Fitting a nanobody to a patch of leucines and charges

A surface that mixes oily and charged side chains poses two problems at once. Its hydrophobic groups are favorable to bury, while its charges are costly to take out of water unless they find partners. The largely helical site considered here, on a polyhydroxyalkanoic acid system family protein from Gammaproteobacteria, was such a mixture, with leucines and a methionine among acidic and basic residues.

The target sequence was: MADIQLSKSHQMTQQEARSKVDELTQQLETDLGLSTKWLDDNRLSFERSGAKGLITLQEQQVTVEVKLGFLLKAMKGTIEKELEKSLTQAFS

The starting binder, a nanobody, was: DVQLQESGGGLVQAGGSLRLSCAASGSLLSMYLVGWWRQAPGKEREFVARISKGGDTALADSVKGRFTISIDSAENTLALQMNRLKPEDTAVYYCFALGRGDYWGQGTQVTVSS

Modelled complex:
């Protein structure tokens, strides 16, 4: 059960969408220390202390799910707003 | 890594005020979130207040109207102004920063006597 679930529409090809996910996650690795791993062509897992999640690519939609540990749950709303901003900036 | 050190705790009578300060070795303004948590004896650590990247603030319901959180960018310190203190505010207060990792201070004791 995810604490945060976000979806955004996109009109990108799979190659473009995957490239955007790589850019987004590289920025997050730099800023937040996430570890990331592509599970297959369309799913990327990420984690850090206190959070783990999954980005799923579909033809016209990207979905992000995050599970938060105890301490970060208290800041869920703030994390969700910032994640939504980042997702919107990466996918129009 | 970012190192955080709290100061300003102590013993105060109910209704009084204290100002906590947290000095940081790295830029607080570059963190995703900075804030304060507290832990009373026998209880879980609980959220008190935070400032997010971009300046948005939030406080726990139990301290709204009494506590104020701020960053002094020139001094690179995080402050918690605590007014109208109650015995229920007695706890160890921890400075917290979220960036590449979770960074915590060692805590400062606040004791509010009735």
């Amino acid at each position: 059960m995810a604490d945060i679930q976000l979806s955004k529409s996109h009109q990108m090809t799979q190659q473009e969408a995957r490239s955007k996910v790589d850019e987004l996650t590289q920025q997050l690795e730099t800023d937040l220390g996430l570890s990331t791993k592509w599970l297959d062509d369309n799913r990327l897992s990420f984690e850090r202390s206190g959070a783990k999640g999954l980005i799923t690519l579909q033809e016209q939609q990207v979905t992000v799910e995050v599970k938060l540990g105890f301490l970060l749950k208290a800041m869920k709303g703030t994390i969700e707003k910032e994640l939504e901003k980042s997702l919107t900036q990466a996918f129009s | 890594d970012v190192q955080l050190q709290e100061s300003g705790g102590g013993l105060v009578q109910a209704g009084g005020s204290l100002r906590l300060s947290c000095a940081a070795s790295g830029s607080l303004l570059s963190m995703y979130l900075v804030g304060w948590w507290r832990q009373a004896p026998g209880k879980e650590r609980e959220f008190v207040a935070r400032i997010s990247k971009g300046g948005d603030t939030a406080l726990a319901d139990s301290v709204k109207g009494r506590f104020t959180i701020s960053i002094d960018s020139a001094e690179n310190t995080l402050a918690l102004q605590m007014n109208r203190l109650k015995p229920e505010d007695t706890a160890v207060y921890y400075c917290f920063a979220l960036g590449r990792g979770d960074y915590w201070g060692q805590g400062t004791q606040v004791t509010v006597s009735s």

The structures and binding effects described here, however plausible, were computed and not measured. Numbering runs sequentially along each chain, without an antibody scheme, and residues belong to the binder unless assigned to the target. Each variant was compared with its parent, the best design so far. The first parent had no reliably modelled position on the target.

With R100K+G101R, in the third binding loop (CDR3), the nanobody was predicted to bind much as before. The pair kept a positive charge at one position and added another next door, but neither parent nor variant docked clearly enough to interpret. The mutations were not kept.

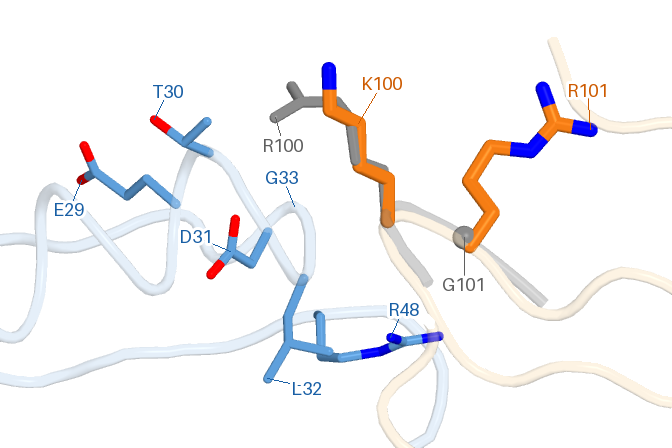
R100K+G101R near target residues E29 to G33 and R48, with old side chains in gray, new ones in orange and target residues in blue. These views use one predicted model apiece and draw its polar contacts as dashes; some don't hold up in repeat predictions, and the text doesn't count them.

When Y32D was introduced in CDR1, the computed verdict was impairment. An aromatic ring became a short acid, which offers less surface to bury, but without a dependable structure for either design the cause remained open.

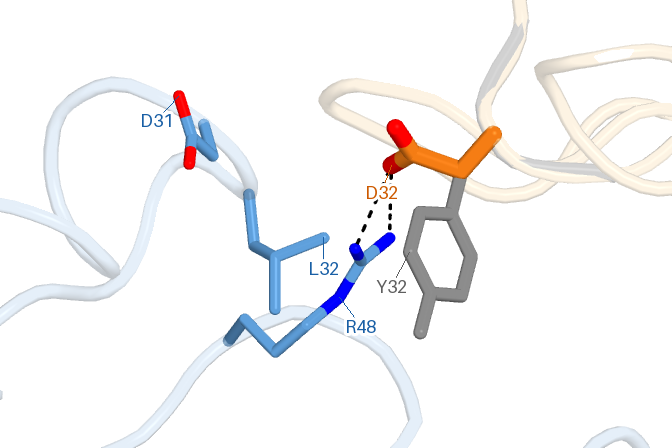
Y32D with target D31, L32 and R48, the old binder superimposed on the new pose.

K53R+G54A+A58D, all in CDR2, rendered the nanobody a better predicted binder. A defined complex emerged, in which R53 formed a salt bridge with target D31, A54 grazed target E82 and K85, and D58 had no consistent partner. Arginine's broad guanidinium group pairs well with a carboxylate and may have helped, though no mutation was tested separately. All three were carried forward.

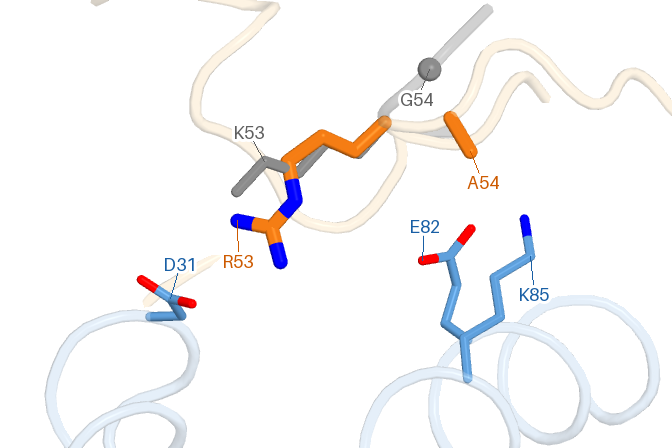
K53R+G54A with target D31, E82 and K85.

With G99N in place in CDR3, predicted binding fell. The backbone of G99 had hydrogen-bonded to target R48, whereas the variant had no clear docking position. Glycine fits tight spaces and allows unusual backbone angles, and this loop may have needed either property.

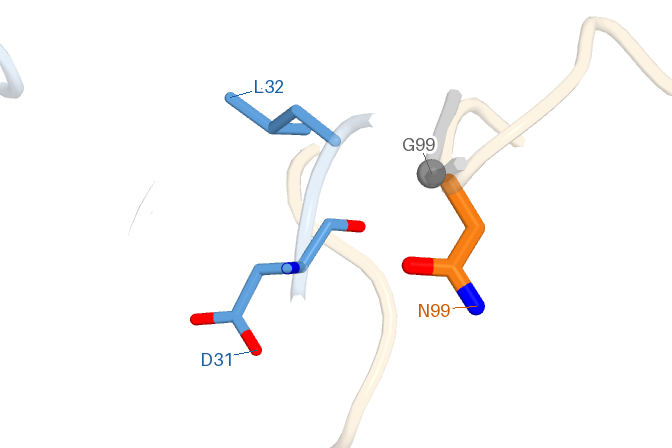
G99N with target D31 and L32.

With L29S+S52F, the nanobody was expected to bind less tightly. L29 in CDR1 had made no lasting contact, but S52 in CDR2 had hydrogen-bonded to target E82. Phenylalanine brings a bulky ring and no hydroxyl, which may have fitted poorly there. The variant could not be placed reliably, however, and L29S may also have contributed.

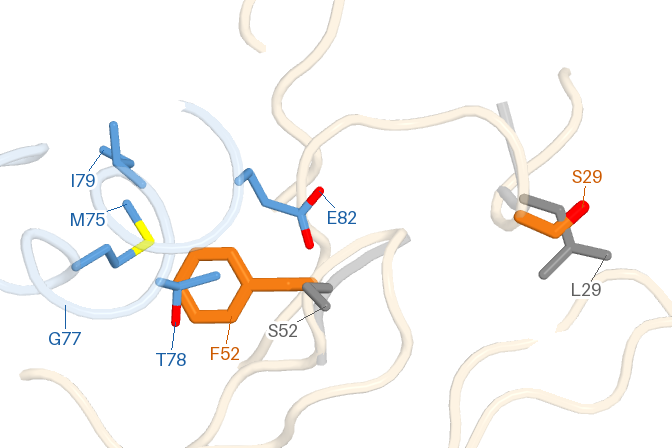
L29S+S52F with target M75, T78, I79 and E82, the variant superimposed on the parent's pose.

For Y32F+L98P, the computed verdict was severe impairment, and the binding geometry became uncertain. Y32 had rested against target L32, I79 and E82, and L98 in CDR3 against target L32 and L72. Proline could have removed hydrophobic contact and distorted the loop, but its effect could not be separated from the loss of the tyrosine hydroxyl.

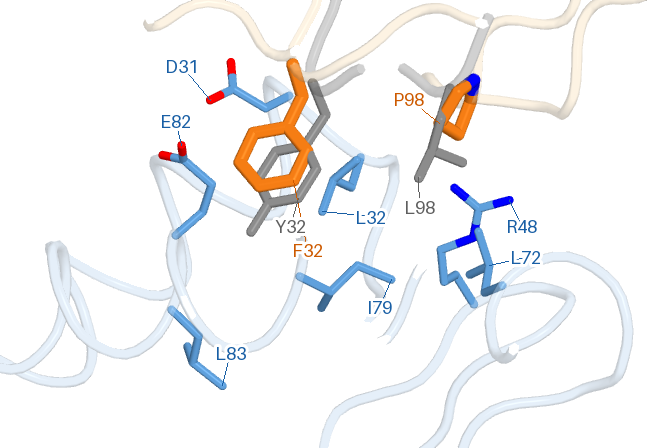
Y32F+L98P with target residues including L32, L72, I79 and E82.

A54H+R100F+D102S left the nanobody a much weaker predicted binder, with no well-defined complex. In the parent, A54 had only brushed the target, while R100 hydrogen-bonded to the backbone of target E29, T30 and D31, and D102 in CDR3 paired with target R48. Phenylalanine's side chain cannot donate such bonds and serine cannot form a salt bridge, so the loop may have lost its polar anchoring.

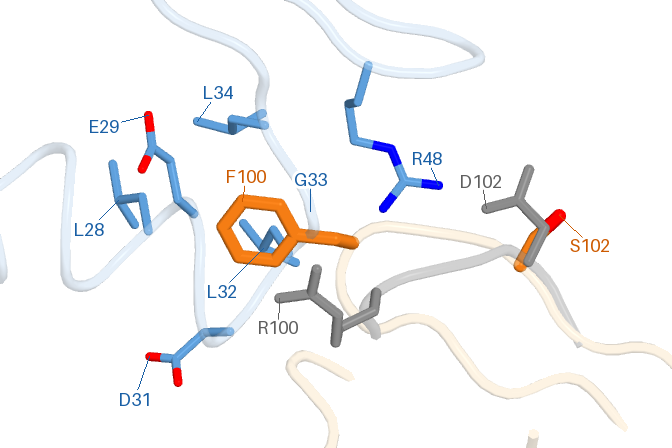
R100F+D102S with target E29, D31, L32 and R48, the variant overlaid on the parent's pose.

With R50N+R100F+D102W in place, predicted binding dropped sharply. Besides replacing the same charged CDR3 residues, this variant shortened R50 in CDR2, which had lain against target M75 and T78 and hydrogen-bonded to the latter. No trustworthy structure emerged to show which loss mattered most.

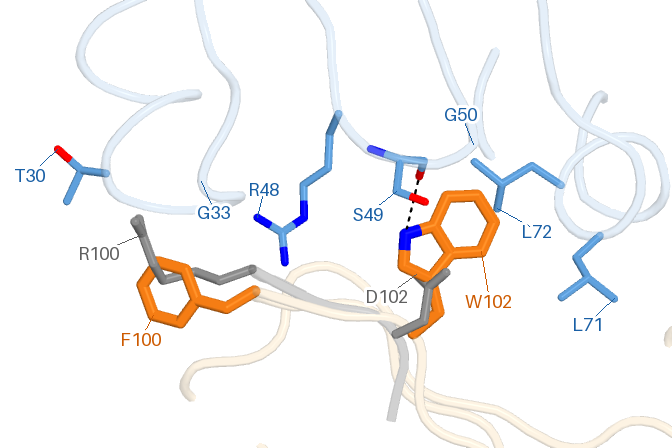
R100F+D102W with target T30, G33, R48, L71 and L72.

With S52L+D102I, the nanobody was predicted to bind far more tightly. Position 52 traded its hydrogen bond to target E82 for a glancing contact, and position 102 gave up its salt bridge with target R48 to settle against target L71 and L72. Framework residue W37 shifted from target L71 to target M75 and T78 and gained a hydrogen bond to the backbone of target A74. Meanwhile, Y32 lost its contact with target E82, and R50 its hydrogen bond to target T78.

Burying isoleucine against leucines plausibly outweighed the polar bonds lost, since those must compete with water. The credit still belonged to the pair, and both mutations entered the new parent.

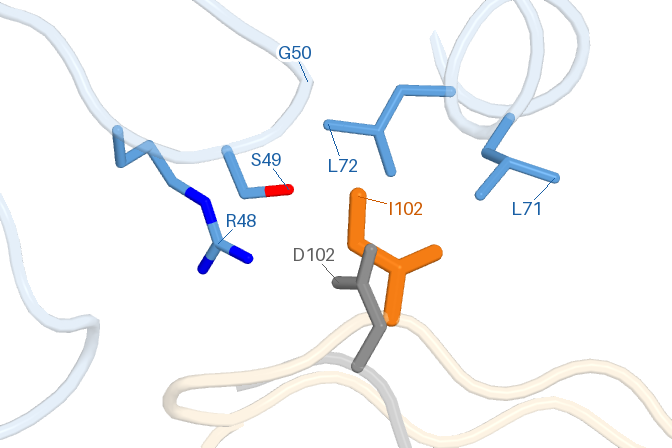
D102I with target R48, S49, G50, L71 and L72.

When Y32N+R53K+F96W was introduced, the prediction was a large impairment, without a settled binding position. Y32 had covered target L32, R53 had paired with target D31, and F96 in CDR3 had nestled against target L72 and M75. A smaller polar residue, a differently shaped cation and a larger ring could each have spoiled the fit.

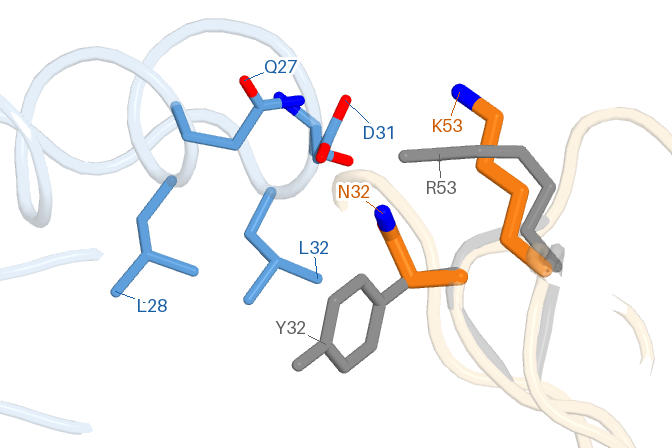
Y32N+R53K with target Q27, L28, D31 and L32, the variant overlaid on the parent's pose.

L52H made the nanobody a far poorer predicted binder. Where leucine had only skimmed target E82, histidine pressed against it and formed a hydrogen bond. Nearby R50 lost the salt bridge it made with target E82 in this parent, moved away from the like charge of target K85, and engaged target T78. Histidine may have displaced a better partner for the glutamate, although these mixed changes did not readily explain so large a loss.

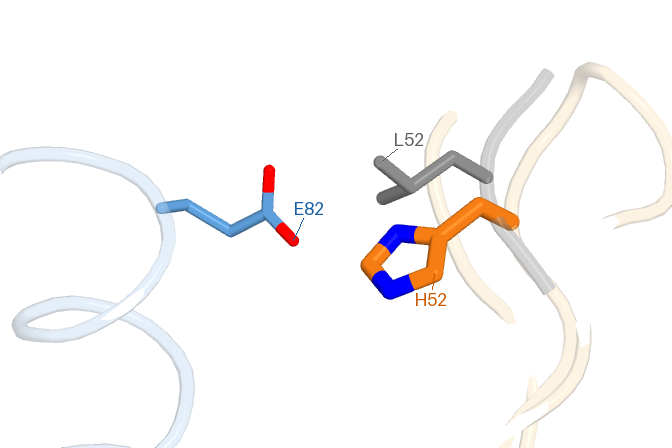
L52H with target E82.

With Y32L in place, computed binding fell steeply and the docking became unclear. Tyrosine had lain against target L32, and leucine, though hydrophobic, was no substitute. Together with the earlier Y32D, this suggested a need for tyrosine's flat ring, its reach or its hydroxyl.

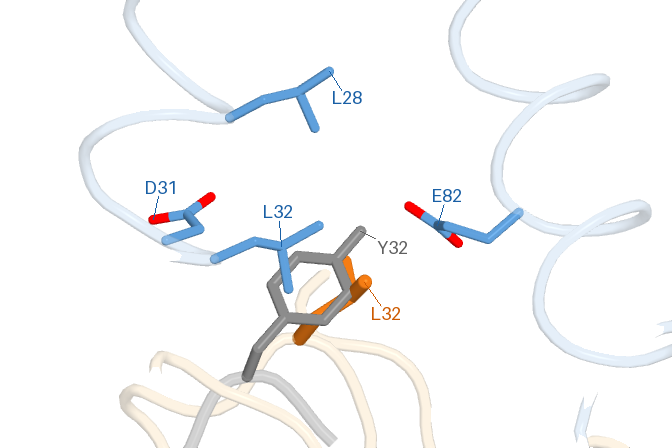
Y32L with target L28, D31, L32 and E82.

With G99R, the nanobody was expected to bind much less tightly, and its position on the target was unresolved. Arginine put a positive charge where the glycine backbone had bonded to target R48. Repulsion was possible, but neutral asparagine had also hurt, so crowding or backbone strain better explained both results.

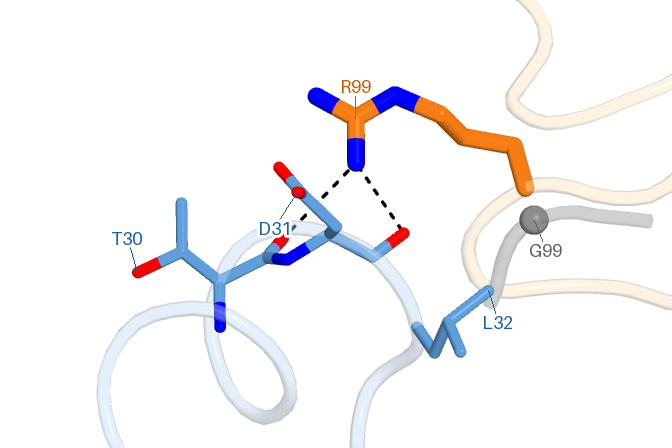
G99R with target T30, D31 and L32.

For R53A+F96Q, the computed verdict was a heavy loss of binding. Alanine could not keep the salt bridge to target D31, and glutamine put a polar amide where a ring had covered target L72 and M75. Either could have been responsible, and no dependable complex was available to distinguish them.

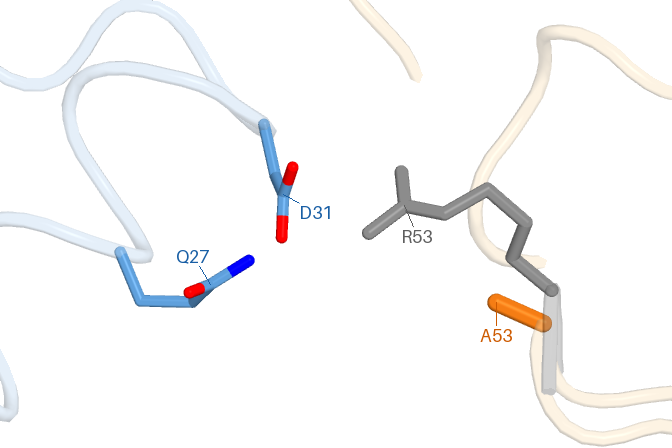
R53A with target Q27 and D31, the variant superimposed on the parent's pose.

L52M+L98R+G101K rendered predicted binding far weaker and the docking uncertain. L52 and G101 had made only light contact, with target E82 and R48 respectively, while L98 had sat against target L32. Putting a charge into that oily contact was a plausible cost, as was adding lysine near a target arginine, though neither was tested alone.

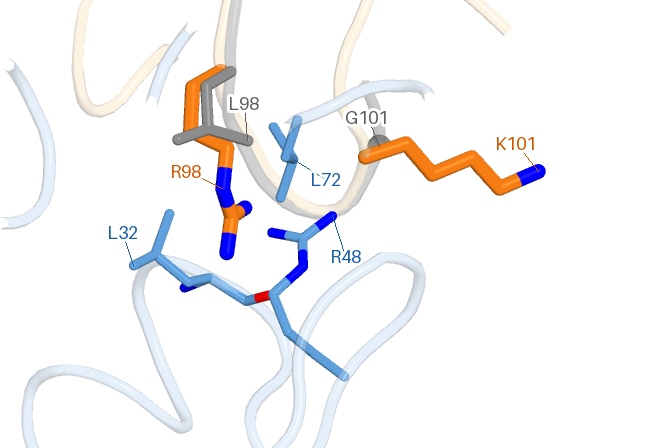
L98R+G101K with target L32, R48 and L72, the variant overlaid on the parent's pose.

With L33S+D58V in place, predicted binding plunged, leaving no clear complex. L33 in CDR1 had leaned on target M75, and D58, initially unpartnered, had by now formed a salt bridge with target K81. The variant thus offered a polar group to a methionine and an oily one to a lysine, and both mismatches may have counted.

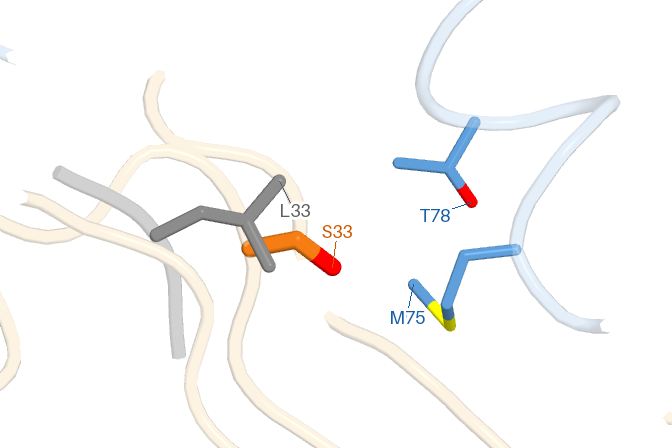
L33S with target M75 and T78.

With L52S+R53K+I102D, the nanobody was predicted to hold the target far more weakly. All three mutations restored starting residues. S52 only brushed target T78 and E82, K53 failed to keep the bridge to target D31, and D102 returned to target R48 at the expense of contact with target L71 and L72. Framework residues W37 and R45 also lost contacts with target A74. Gains by Y32, L33 and R50 around target T78 and E82 apparently did not compensate.

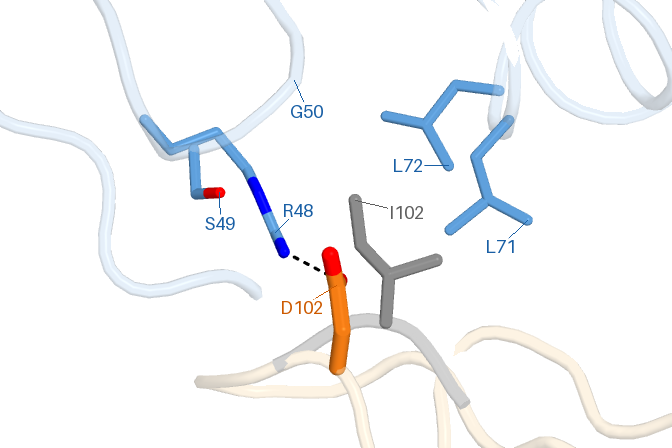
I102D with target R48, S49, G50, L71 and L72.

When G55T was introduced in CDR2, the computed verdict was improvement. Neither glycine nor threonine touched the target consistently, and W37 lost its contact with target T78, so the contacts did not explain the gain. Threonine might have steadied the loop by restricting its backbone. The mutation was carried forward.

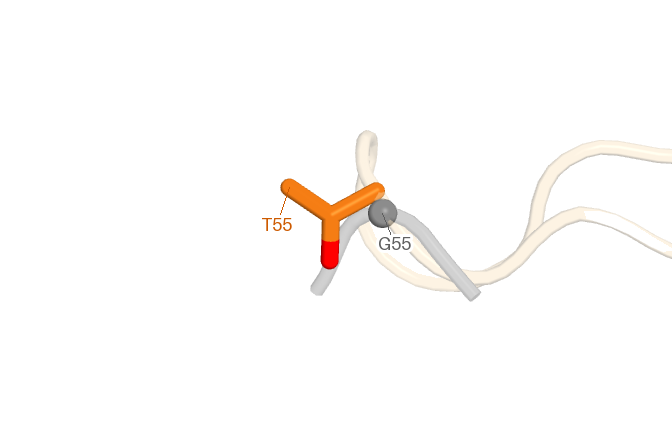
G55T, with no target residue near enough to be drawn.

R100I left the nanobody about equally potent in predicted binding. Arginine had hydrogen-bonded to the backbone of target E29 and T30 and rested on target G33. Isoleucine instead lay against target L32, while keeping the backbone hydrogen bond to target R48. Hydrophobic contact may have offset the lost bonds, which cautioned against blaming the earlier R100F variants on the loss of arginine alone. The parent was retained.

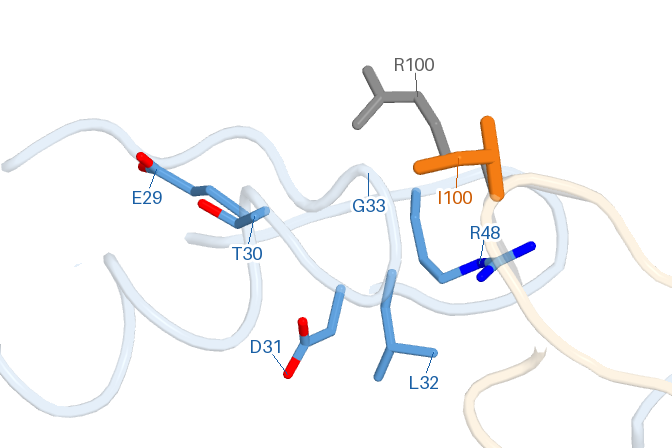
R100I with target residues E29 to G33 and R48.

The best design overall carried S52L+K53R+G54A+G55T+A58D+D102I. It had a confidently modelled interface and was predicted to bind far better than the starting nanobody.

Its sequence was: DVQLQESGGGLVQAGGSLRLSCAASGSLLSMYLVGWWRQAPGKEREFVARILRATDTDLADSVKGRFTISIDSAENTLALQMNRLKPEDTAVYYCFALGRGIYWGQGTQVTVSS

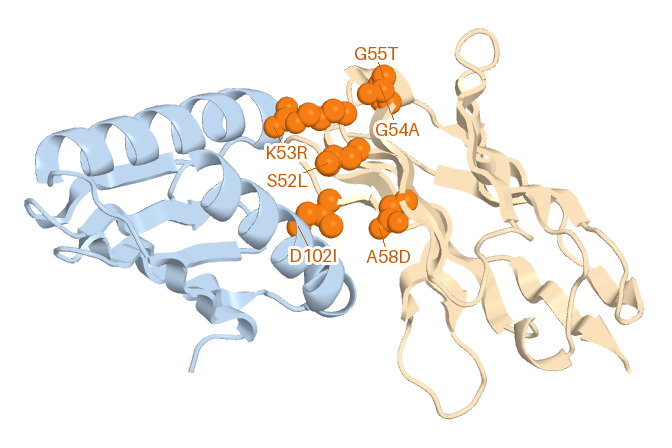
The whole final complex, with the target in pale blue, the binder in pale orange and side chains that differ from the start as orange spheres.

Against this target, the predictions favored well-fitted hydrophobic cover: Y32 and L98 on target L32, L33 on target M75, F96 on target L72 and M75, and I102 on target L71 and L72. The framework joined in, with W37 and W104 hydrogen-bonding to the backbone of target A74 and L71 respectively. Around these contacts, the favored design matched charges, pairing R53 with target D31, R50 with target E82 and D58 with target K81. Most of these assignments rested on modelled contacts or combined mutations.

Single mutations gave the clearest preferences: tyrosine at 32, glycine at 99, leucine over histidine at 52 and threonine over glycine at 55, while position 100 accepted arginine or isoleucine. The predictions argued against adding a side chain at 99, swapping the ring at 32 for an aliphatic or acidic group and, more tentatively, putting polar residues on the oily contacts. They also favored judging a new hydrogen bond or salt bridge by the contacts it displaced.